Mutating a minibinder against the YtzH-like protein

The target is the YtzH-like protein from Bacillales.

Target sequence: MPLNEQHQLTILQDILKNHQVDCCGTVSECQQLERLIQSLIGNQQVDEQMKNTLMDVYNYSLNAQNSKNMDDHINQHQDRLSMWIDDLNNYNMT

Starting binder sequence: SRREELREALEAVEDLIEYVKEGDEEGFVLIFHLGKALLPDFPEYWRRIKKGWRAGKEEALKVLRKTREDVIKKLAQ

Predicted complex (target, then binder):
């Protein structure tokens, strides 16, 4: 099925929720975050505040997959994961 | 709507079947998260699908085909 912007935001939120709840993740999930964010940032309709949130998640995903212990990285970002999920949720509702 | 979410989840499950047949992990991970988010009320579907994926192609297909049938039945209601 073709994926629109709403599908991409939905997938992004689900991956982050899994990291938050499970306190673990995979390299494949981090690579999907990067690709989704690159596609979303290329959209000129995404406002600047949302672009900043997406860039923070992008850096998180890069650091997570390059870390010596991905689970420790995810656990250290629990407050930020909560904030990002809330930001994405509010944007996704418009 | 709920019916539209079920239709999209059915499309996702059909895509997952094809990704399993092809051995396409990247496609599987992407569409798995979409399907799970579309049907949050049925977490057992996505748990079984993930378990089947880990177990191998044949088991993944069995679980996905069963899930497809269940979603079709819900759409018929």
């Amino acid at each position: 099925m073709p994926l629109n912007e709403q599908h991409q935001l939905t997938i992004l939120q689900d991956i982050l929720k899994n990291h938050q709840v499970d306190c673990c993740g995979t390299v494949s999930e981090c690579q999907q975050l990067e690709r989704l964010i690159q596609s979303l940032i290329g959209n000129q309709q995404v406002d600047e505040q949302m672009k900043n949130t997406l860039m923070d998640v992008y850096n998180y995903s890069l650091n997570a997959q390059n870390s010596k212990n991905m689970d420790d990285h995810i656990n250290q970002h629990q407050d930020r994961l909560s904030m990002w999920i809330d930001d994405l949720n509010n944007y996704n509702m418009t | 709507s709920r019916r539209e979410e079920l239709r999209e989840a059915l499309e996702a499950v059909e895509d997952l079947i094809e990704y399993v047949k092809e051995g396409d992990e990247e496609g599987f991970v992407l569409i798995f998260h979409l399907g799970k988010a579309l049907l949050p009320d049925f977490p057992e579907y996505w748990r079984r699908i993930k378990k089947g994926w880990r177990a191998g192609k044949e088991e993944a297909l069995k679980v996905l085909r069963k899930t497809r049938e269940d979603v079709i039945k819900k759409l018929a209601q």

All structures and binding effects here are model predictions, so experiments might show something different.

Trial 1. The mutation p.Glu25Asn reduces predicted binding relative to the starting design. Binder Glu25, in helix 2, only grazes target Ser28, and with the shorter, neutral asparagine the binder has no reliable pose. So light a contact does not explain the loss. The starting design remains the reference.

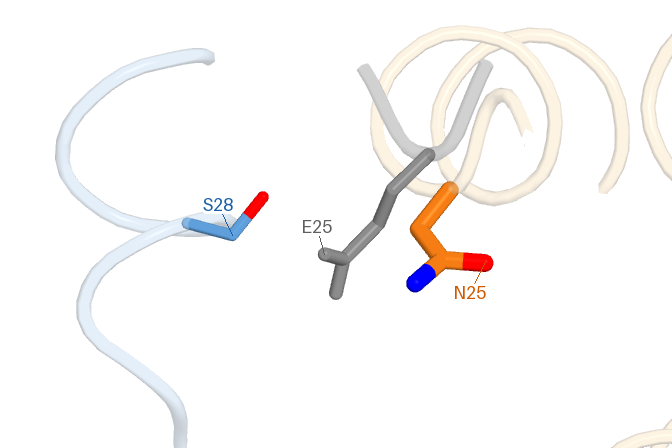
Binder p.Glu25Asn beside target Ser28, with the old side chain in gray, the new one in orange and the target in blue. Only one of the repeated predictions is pictured each time, with dashes for its possible hydrogen bonds; the text counts only contacts that most of the models share.

Trial 2. With p.Lys50Tyr, predicted binding is improved. Binder Lys50, in helix 3, has no stable contact with the target, whereas Tyr50 hydrogen-bonds to target Asn18 and Glu29 and packs against Glu29. A rigid ring tipped with a hydroxyl probably suits this polar patch by offering both packing surface and hydrogen bonding. Elsewhere, binder His33 trades its hydrogen bond to target Asn18 for one to Glu29, while binder Val29 and Lys36 gain packing against target Ser28 and Asp14, respectively. Hydrogen bonds from binder Asp15 to the target Met1 backbone and from the binder Glu26 backbone to target Gln32 disappear. This variant becomes the reference.

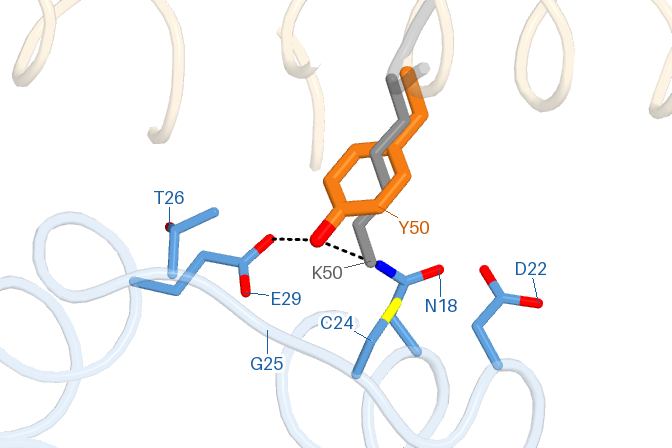
Binder p.Lys50Tyr among target Asn18, Asp22, Cys24, Gly25, Thr26 and Glu29, with the old binder superimposed on the new pose.

Trial 3. Predicted binding is reduced by p.Glu26Arg. In the reference, Glu26 of binder helix 2 packs against target Arg35 and forms a salt bridge with it. Arginine keeps the packing but puts a positive charge beside the target's own. Exchanging attraction for repulsion is the likely cause, and the mutation is dropped.

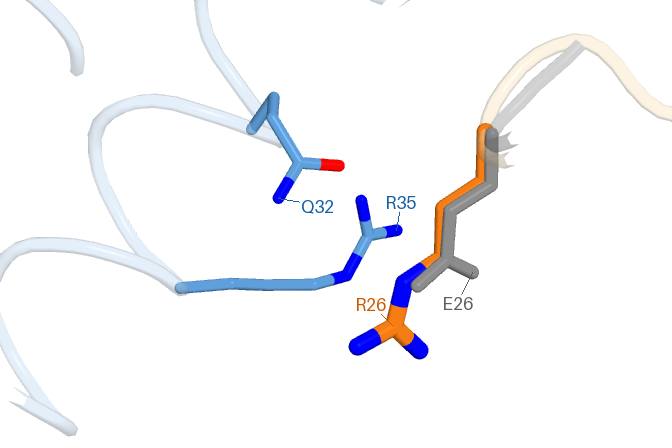
Binder p.Glu26Arg with target Gln32 and Arg35.

Trial 4. Introducing p.Leu30Ile improves predicted binding. Leu30, in binder helix 2, rests against target Ile11 and Gln32, while isoleucine rests against Leu3 and Gln32. Binder His33 also gains packing against target Glu29. The two side chains are equal in size and similarly hydrophobic, so the benefit probably comes from shape, with branching nearer the backbone fitting this spot better. Ile30 joins Tyr50 in the reference.

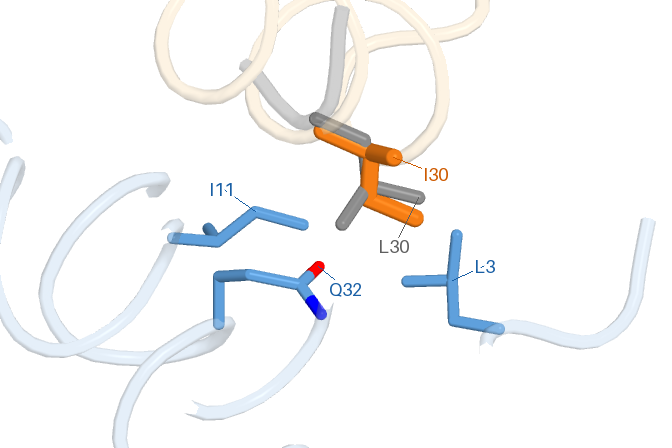
Binder p.Leu30Ile with target Leu3, Ile11 and Gln32.

Trial 5. The pair p.Tyr50Ala/p.Arg54Leu greatly reduces predicted binding. Both positions lie in binder helix 3. In the current reference, Tyr50 packs against target Glu29 and hydrogen-bonds to it, while binder Arg54 lies against target Cys24 and hydrogen-bonds to the backbone of Gly25 in the same loop. Neither alanine nor leucine has a side chain able to make those bonds, and the model finds no dependable placement for the binder. Helix 3 may have lost its grip, though the two effects cannot be separated. Neither mutation is kept.

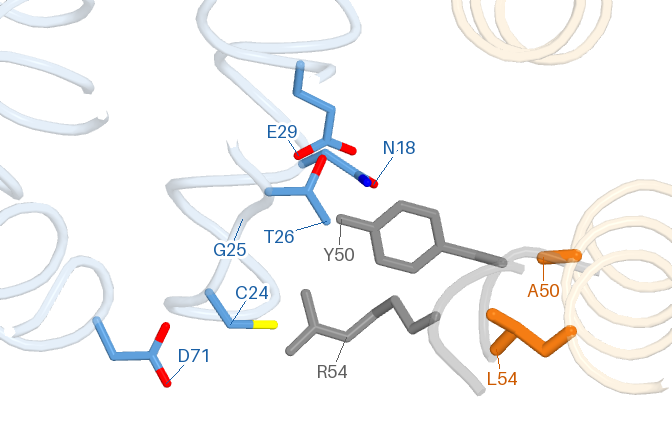
Binder p.Tyr50Ala/p.Arg54Leu with target Asn18, Cys24, Gly25, Thr26, Glu29 and Asp71.

Trial 6. For p.Leu34Gly/p.Tyr50Met, predicted binding is sharply reduced. Leu34, in binder helix 2, normally covers target His7, Thr10 and Ile11. Glycine removes that side chain and tends to destabilize helices, while methionine at binder position 50 lacks the ring and hydroxyl that engage target Glu29. The pose becomes uncertain, and either mutation or both could be responsible. The reference stands.

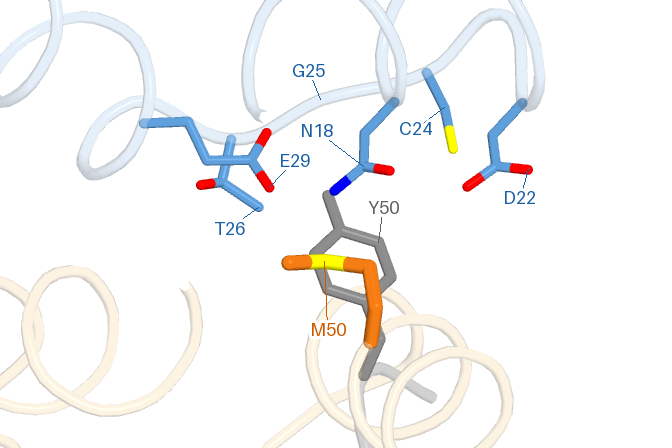
Binder p.Tyr50Met with target Asn18, Asp22, Cys24, Gly25, Thr26 and Glu29.

Trial 7. Combining p.Glu26Leu/p.Leu34Met reduces predicted binding. Binder Leu26 packs against target Ser28, Gln32 and Arg35, and its backbone hydrogen-bonds to Gln32, but the salt bridge to Arg35 is gone. Binder Met34 keeps target His7 and Ile11 and loses Thr10. Nearby, binder Ile30 picks up target Ile11, and binder His33 stops packing against target Glu29. The broader packing at position 26 apparently fails to offset the losses, although neither mutation is tested alone. Both are discarded.

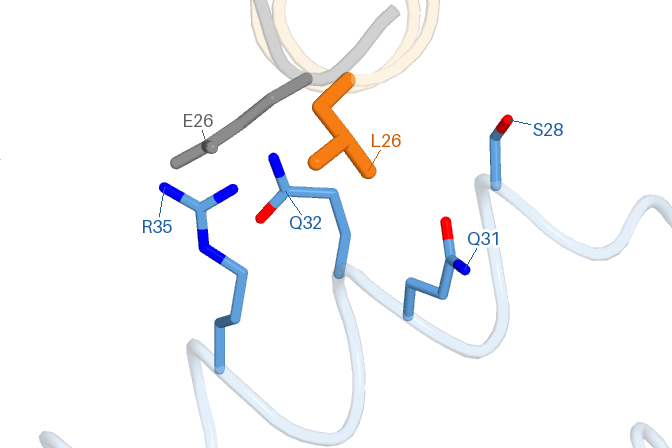
Binder p.Glu26Leu with target Ser28, Gln31, Gln32 and Arg35.

Trial 8. A large reduction in predicted binding follows p.Ile30Leu/p.Lys36Arg. The restored binder Leu30 touches target Ile11 as well as Leu3 and Gln32. In helix 2, binder Arg36 preserves the lysine's salt bridge to target Asp14 and adds hydrogen bonds to the Asp14 backbone and to Asn18, against which it also packs. Binder Tyr50 engages target Asn18 too, while binder His33 loses its packing against target Glu29. These mostly richer contacts do not explain the result. Undoing the gain of trial 4 probably contributes, and the arginine may carry a cost of its own. The reference keeps Ile30 and Lys36.

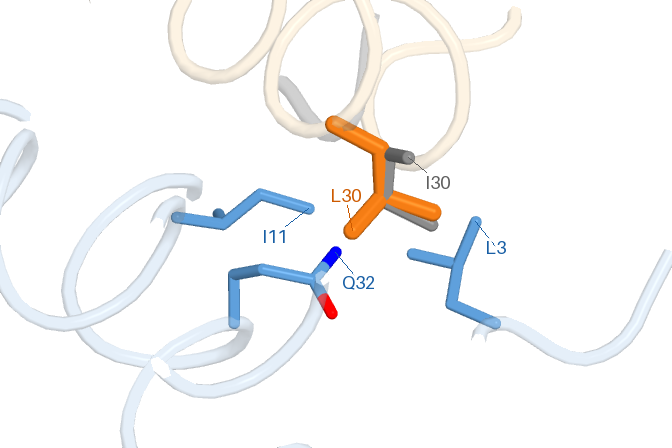
Binder p.Ile30Leu with target Leu3, Ile11 and Gln32.

Trial 9. Applied to the present reference, p.Glu25Asn leaves predicted binding essentially unchanged. Binder Glu25 now hydrogen-bonds to target Ser28, which asparagine only brushes. Meanwhile binder Trp53 comes to rest against target Thr26 and Ser28, possibly compensating. The same mutation is unfavorable in trial 1, so its effect seems to depend on the rest of the binder. It is not adopted.

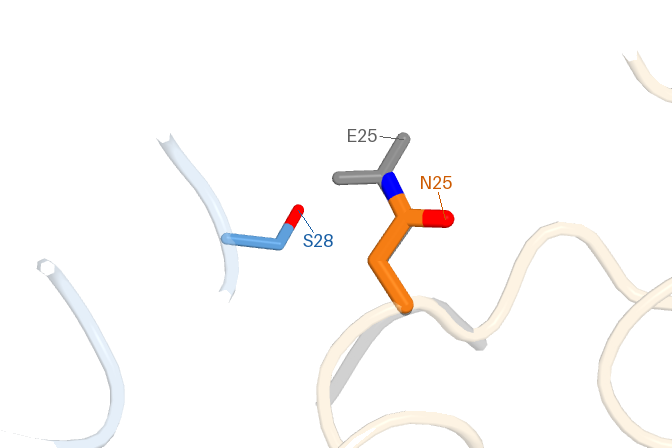
Binder p.Glu25Asn next to target Ser28.

Trial 10. With p.Asp24Asn, predicted binding is about the same. Binder position 24 sits in a loop, where neither residue makes lasting contact with the target. Removing a charge while preserving size seems to matter little here, and the reference retains Asp24.

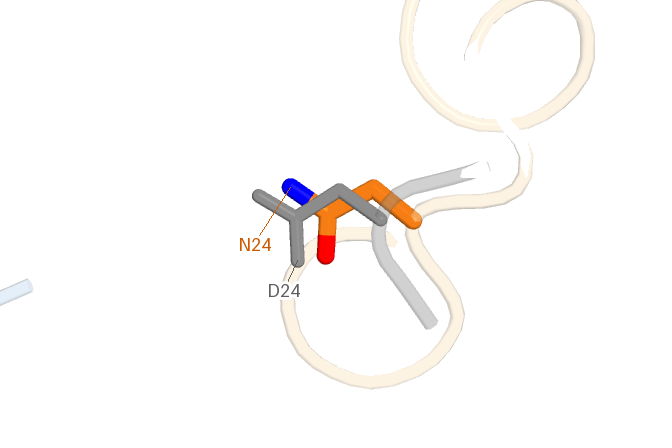
Binder p.Asp24Asn, with no target residue near enough to be drawn.

Trial 11. Predicted binding is strongly reduced with p.Glu26Lys/p.Tyr50Asp. Binder Lys26 replaces the salt bridge to target Arg35 with a pairing of like charges, as in trial 3. Binder Asp50 gives up the tyrosine's hold on target Glu29, an acidic partner unlikely to welcome another carboxylate. Binder Glu25 loses its bond to target Ser28, and binder Val29 separates from target Ser28 and Glu29. New contacts appear on binder helix 1, with Glu8 reaching target His7, and Glu11 and Asp15 reaching target Met1. The binder seems to shift toward the target's N-terminus, and both mutations plausibly contribute. Neither is carried forward.

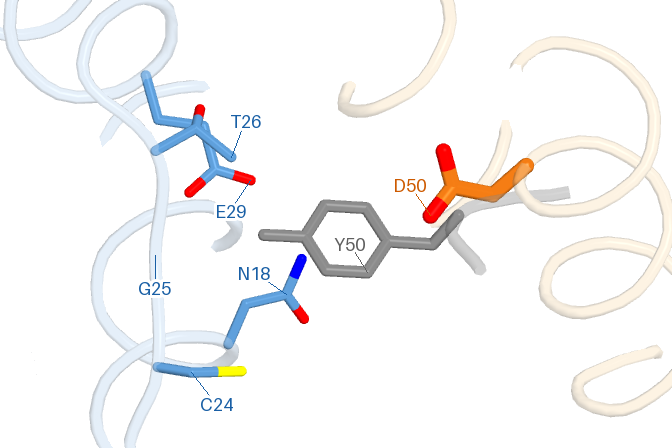
Binder p.Tyr50Asp with target Asn18, Cys24, Gly25, Thr26 and Glu29.

Trial 12. The combination p.Glu25Leu/p.Leu34Arg reduces predicted binding by a wide margin. Leucine at binder position 25 cannot reproduce the hydrogen bond to target Ser28, and arginine at binder position 34 brings a charge to where leucine packs against target His7, Thr10 and Ile11. No convincing pose emerges. Burying that charge could be costly, but the pair does not reveal which mutation matters more. The reference stays as it is.

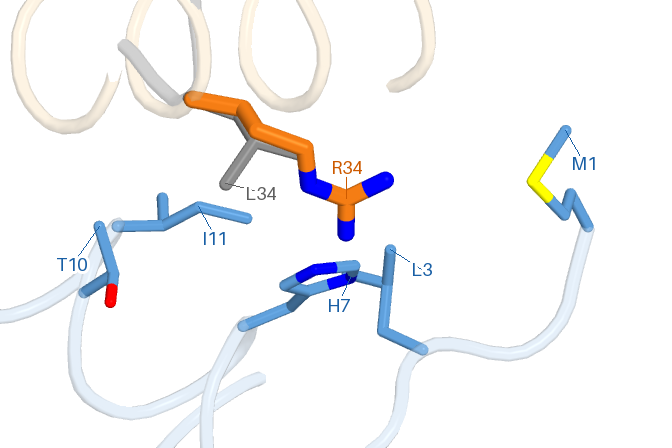
Binder p.Leu34Arg with target Met1, Leu3, His7, Thr10 and Ile11, the variant being superimposed on the reference pose.

Trial 13. On its own, p.Val29Ser greatly reduces predicted binding. Val29, in binder helix 2, nestles against target Ser28, Glu29 and Gln32, and with serine the binder has no well-defined placement. Although these target residues are polar, their carbon atoms offer a packing surface, which valine probably fills better than the smaller, polar serine. Val29 stays.

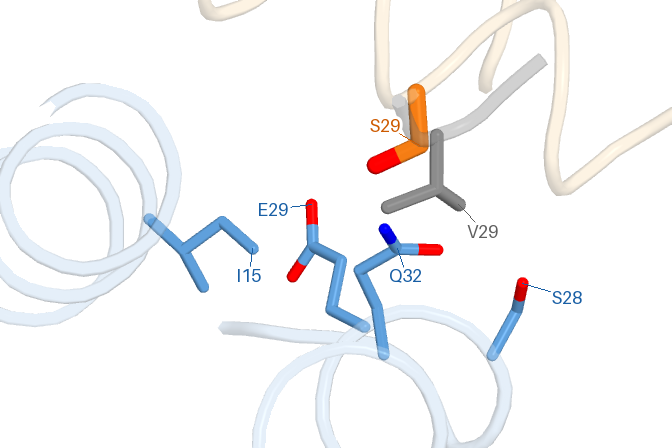
Binder p.Val29Ser with target Ile15, Ser28, Glu29 and Gln32.

Trial 14. Under p.Glu25Ile, predicted binding is heavily reduced. Binder Ile25 makes only glancing contact with target Ser28, where glutamate forms a hydrogen bond. Binder Val29 also loses its packing against target Glu29, while binder Tyr50 gains a hydrogen bond to target Asn18. The missing Ser28 bond is unlikely to be the whole explanation, since trial 9 tolerates its loss. A bulky, branched hydrophobic residue may instead disturb how helix 2 sits. The mutation is set aside.

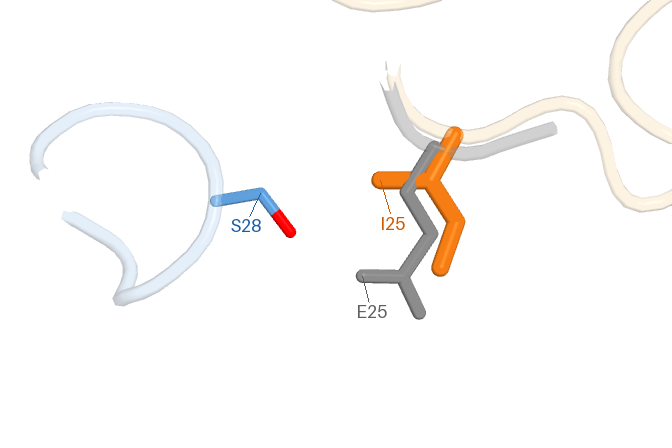
Binder p.Glu25Ile next to target Ser28.

Trial 15. Predicted binding is improved by p.Ala9Leu/p.Trp53Ile. Neither binder position 9, in helix 1, nor position 53, in helix 3, contacts the target consistently before or after. The visible gain is a salt bridge between binder Arg54 and target Asp71. The mutations may act indirectly, adjusting the binder's own packing and the position of helix 3, but neither can be credited individually. Both enter the reference.

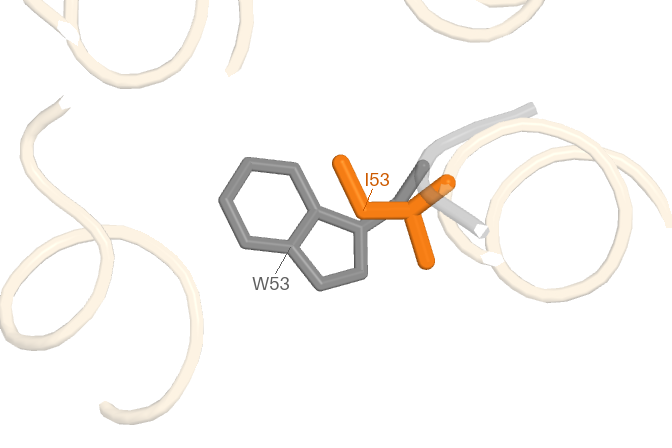
Binder p.Trp53Ile, with no target residue within drawing range.

Trial 16. Making p.Ile30Glu sharply reduces predicted binding. Binder Glu30 still touches target Leu3 but loses the isoleucine's packing against Gln32, and the salt bridge from binder Arg54 to target Asp71 disappears. A carboxylate is probably a poor match for the hydrophobic surface around target Leu3 and Ile11, where it would shed water without gaining a charged partner. Ile30 is retained.

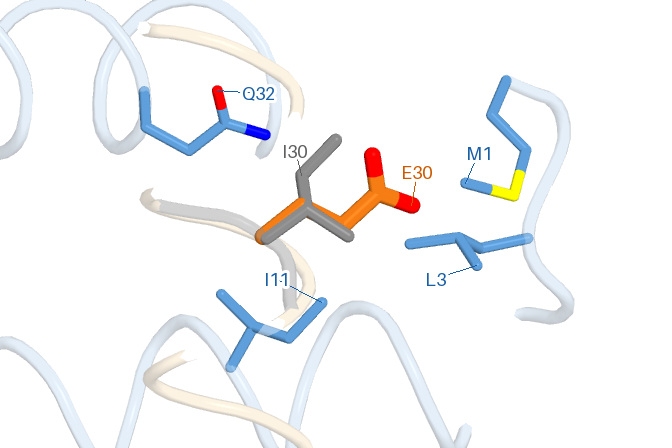
Binder p.Ile30Glu with target Met1, Leu3, Ile11 and Gln32.

Trial 17. With p.His33Arg, predicted binding is greatly reduced. His33, in binder helix 2, hydrogen-bonds to target Asp14 and Glu29 and packs against both, as well as Ile15 and Asn18. Arginine might seem a natural partner for these acidic residues, yet the model cannot settle on a pose. The site probably needs the compact shape and bonding geometry of the histidine ring more than a positive charge. His33 stays.

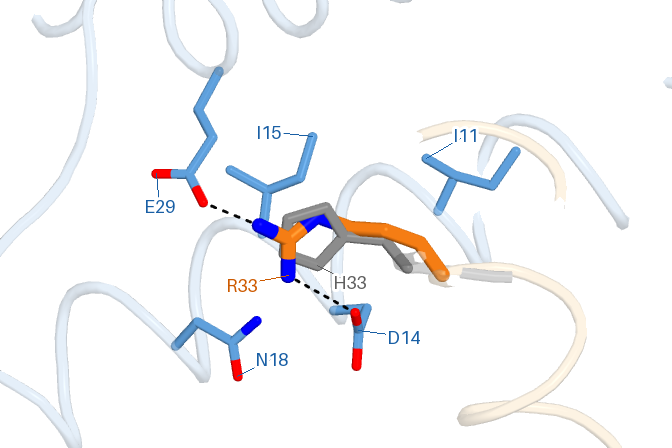
Binder p.His33Arg with target Ile11, Asp14, Ile15, Asn18 and Glu29.

Trial 18. The mutation p.Glu25Ala leaves predicted binding roughly unchanged. Binder Ala25 has only faint contact with target Ser28 and cannot make the glutamate's hydrogen bond. Together with trials 9 and 14, this suggests that the bond is dispensable in these later designs, and that isoleucine's cost comes from its bulk or shape. The reference keeps Glu25.

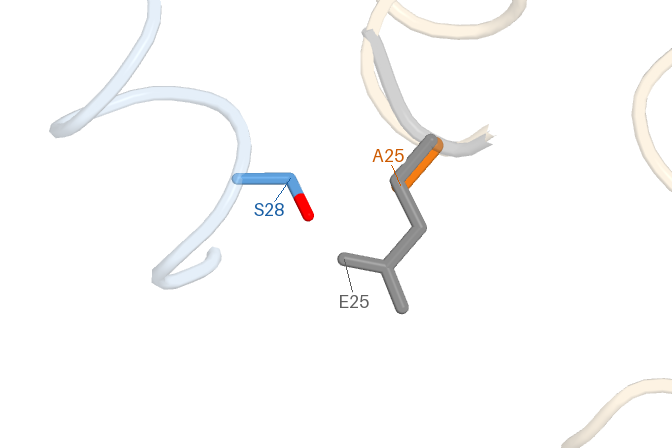
Binder p.Glu25Ala next to target Ser28.

The best design overall is the reference from trial 15, carrying p.Ala9Leu/p.Leu30Ile/p.Lys50Tyr/p.Trp53Ile. Its predicted binding is greatly improved over the start, and its interface is modelled with confidence.

Final binder sequence: SRREELRELLEAVEDLIEYVKEGDEEGFVIIFHLGKALLPDFPEYWRRIYKGIRAGKEEALKVLRKTREDVIKKLAQ

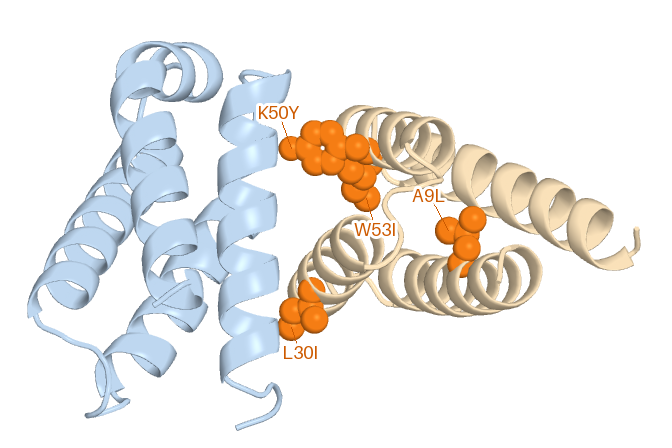
The whole final complex, with the target in pale blue, the binder in pale orange and side chains that differ from the start as orange spheres.

Against this target, the predictions favor an interface carried by binder helix 2, with a hydrophobic center and well-matched polar neighbors. They favor valine at binder position 29 against target Ser28, Glu29 and Gln32, isoleucine at 30 against target Leu3 and Gln32, and histidine at 33 bridging target Asp14 and Glu29. Binder Glu26 supplies the negative charge that suits target Arg35. Binder Leu34, over target His7, Thr10 and Ile11, and binder Lys36, paired with target Asp14, also appear worth keeping, though they are only replaced alongside other mutations.

On helix 3, the predictions favor binder Tyr50 facing target Glu29. Binder Arg54, likewise never tested alone, links the target's Cys24 and Gly25 loop with Asp71, and the Leu9 and Ile53 pair seems to help indirectly. Binder position 24 tolerates asparagine, and position 25 tolerates alanine and, in some backgrounds, asparagine. The predictions argue against isoleucine at binder position 25, a positive charge at 26, serine at 29, an acidic residue at 30 and arginine at 33, and against assuming that extra contacts make a better design.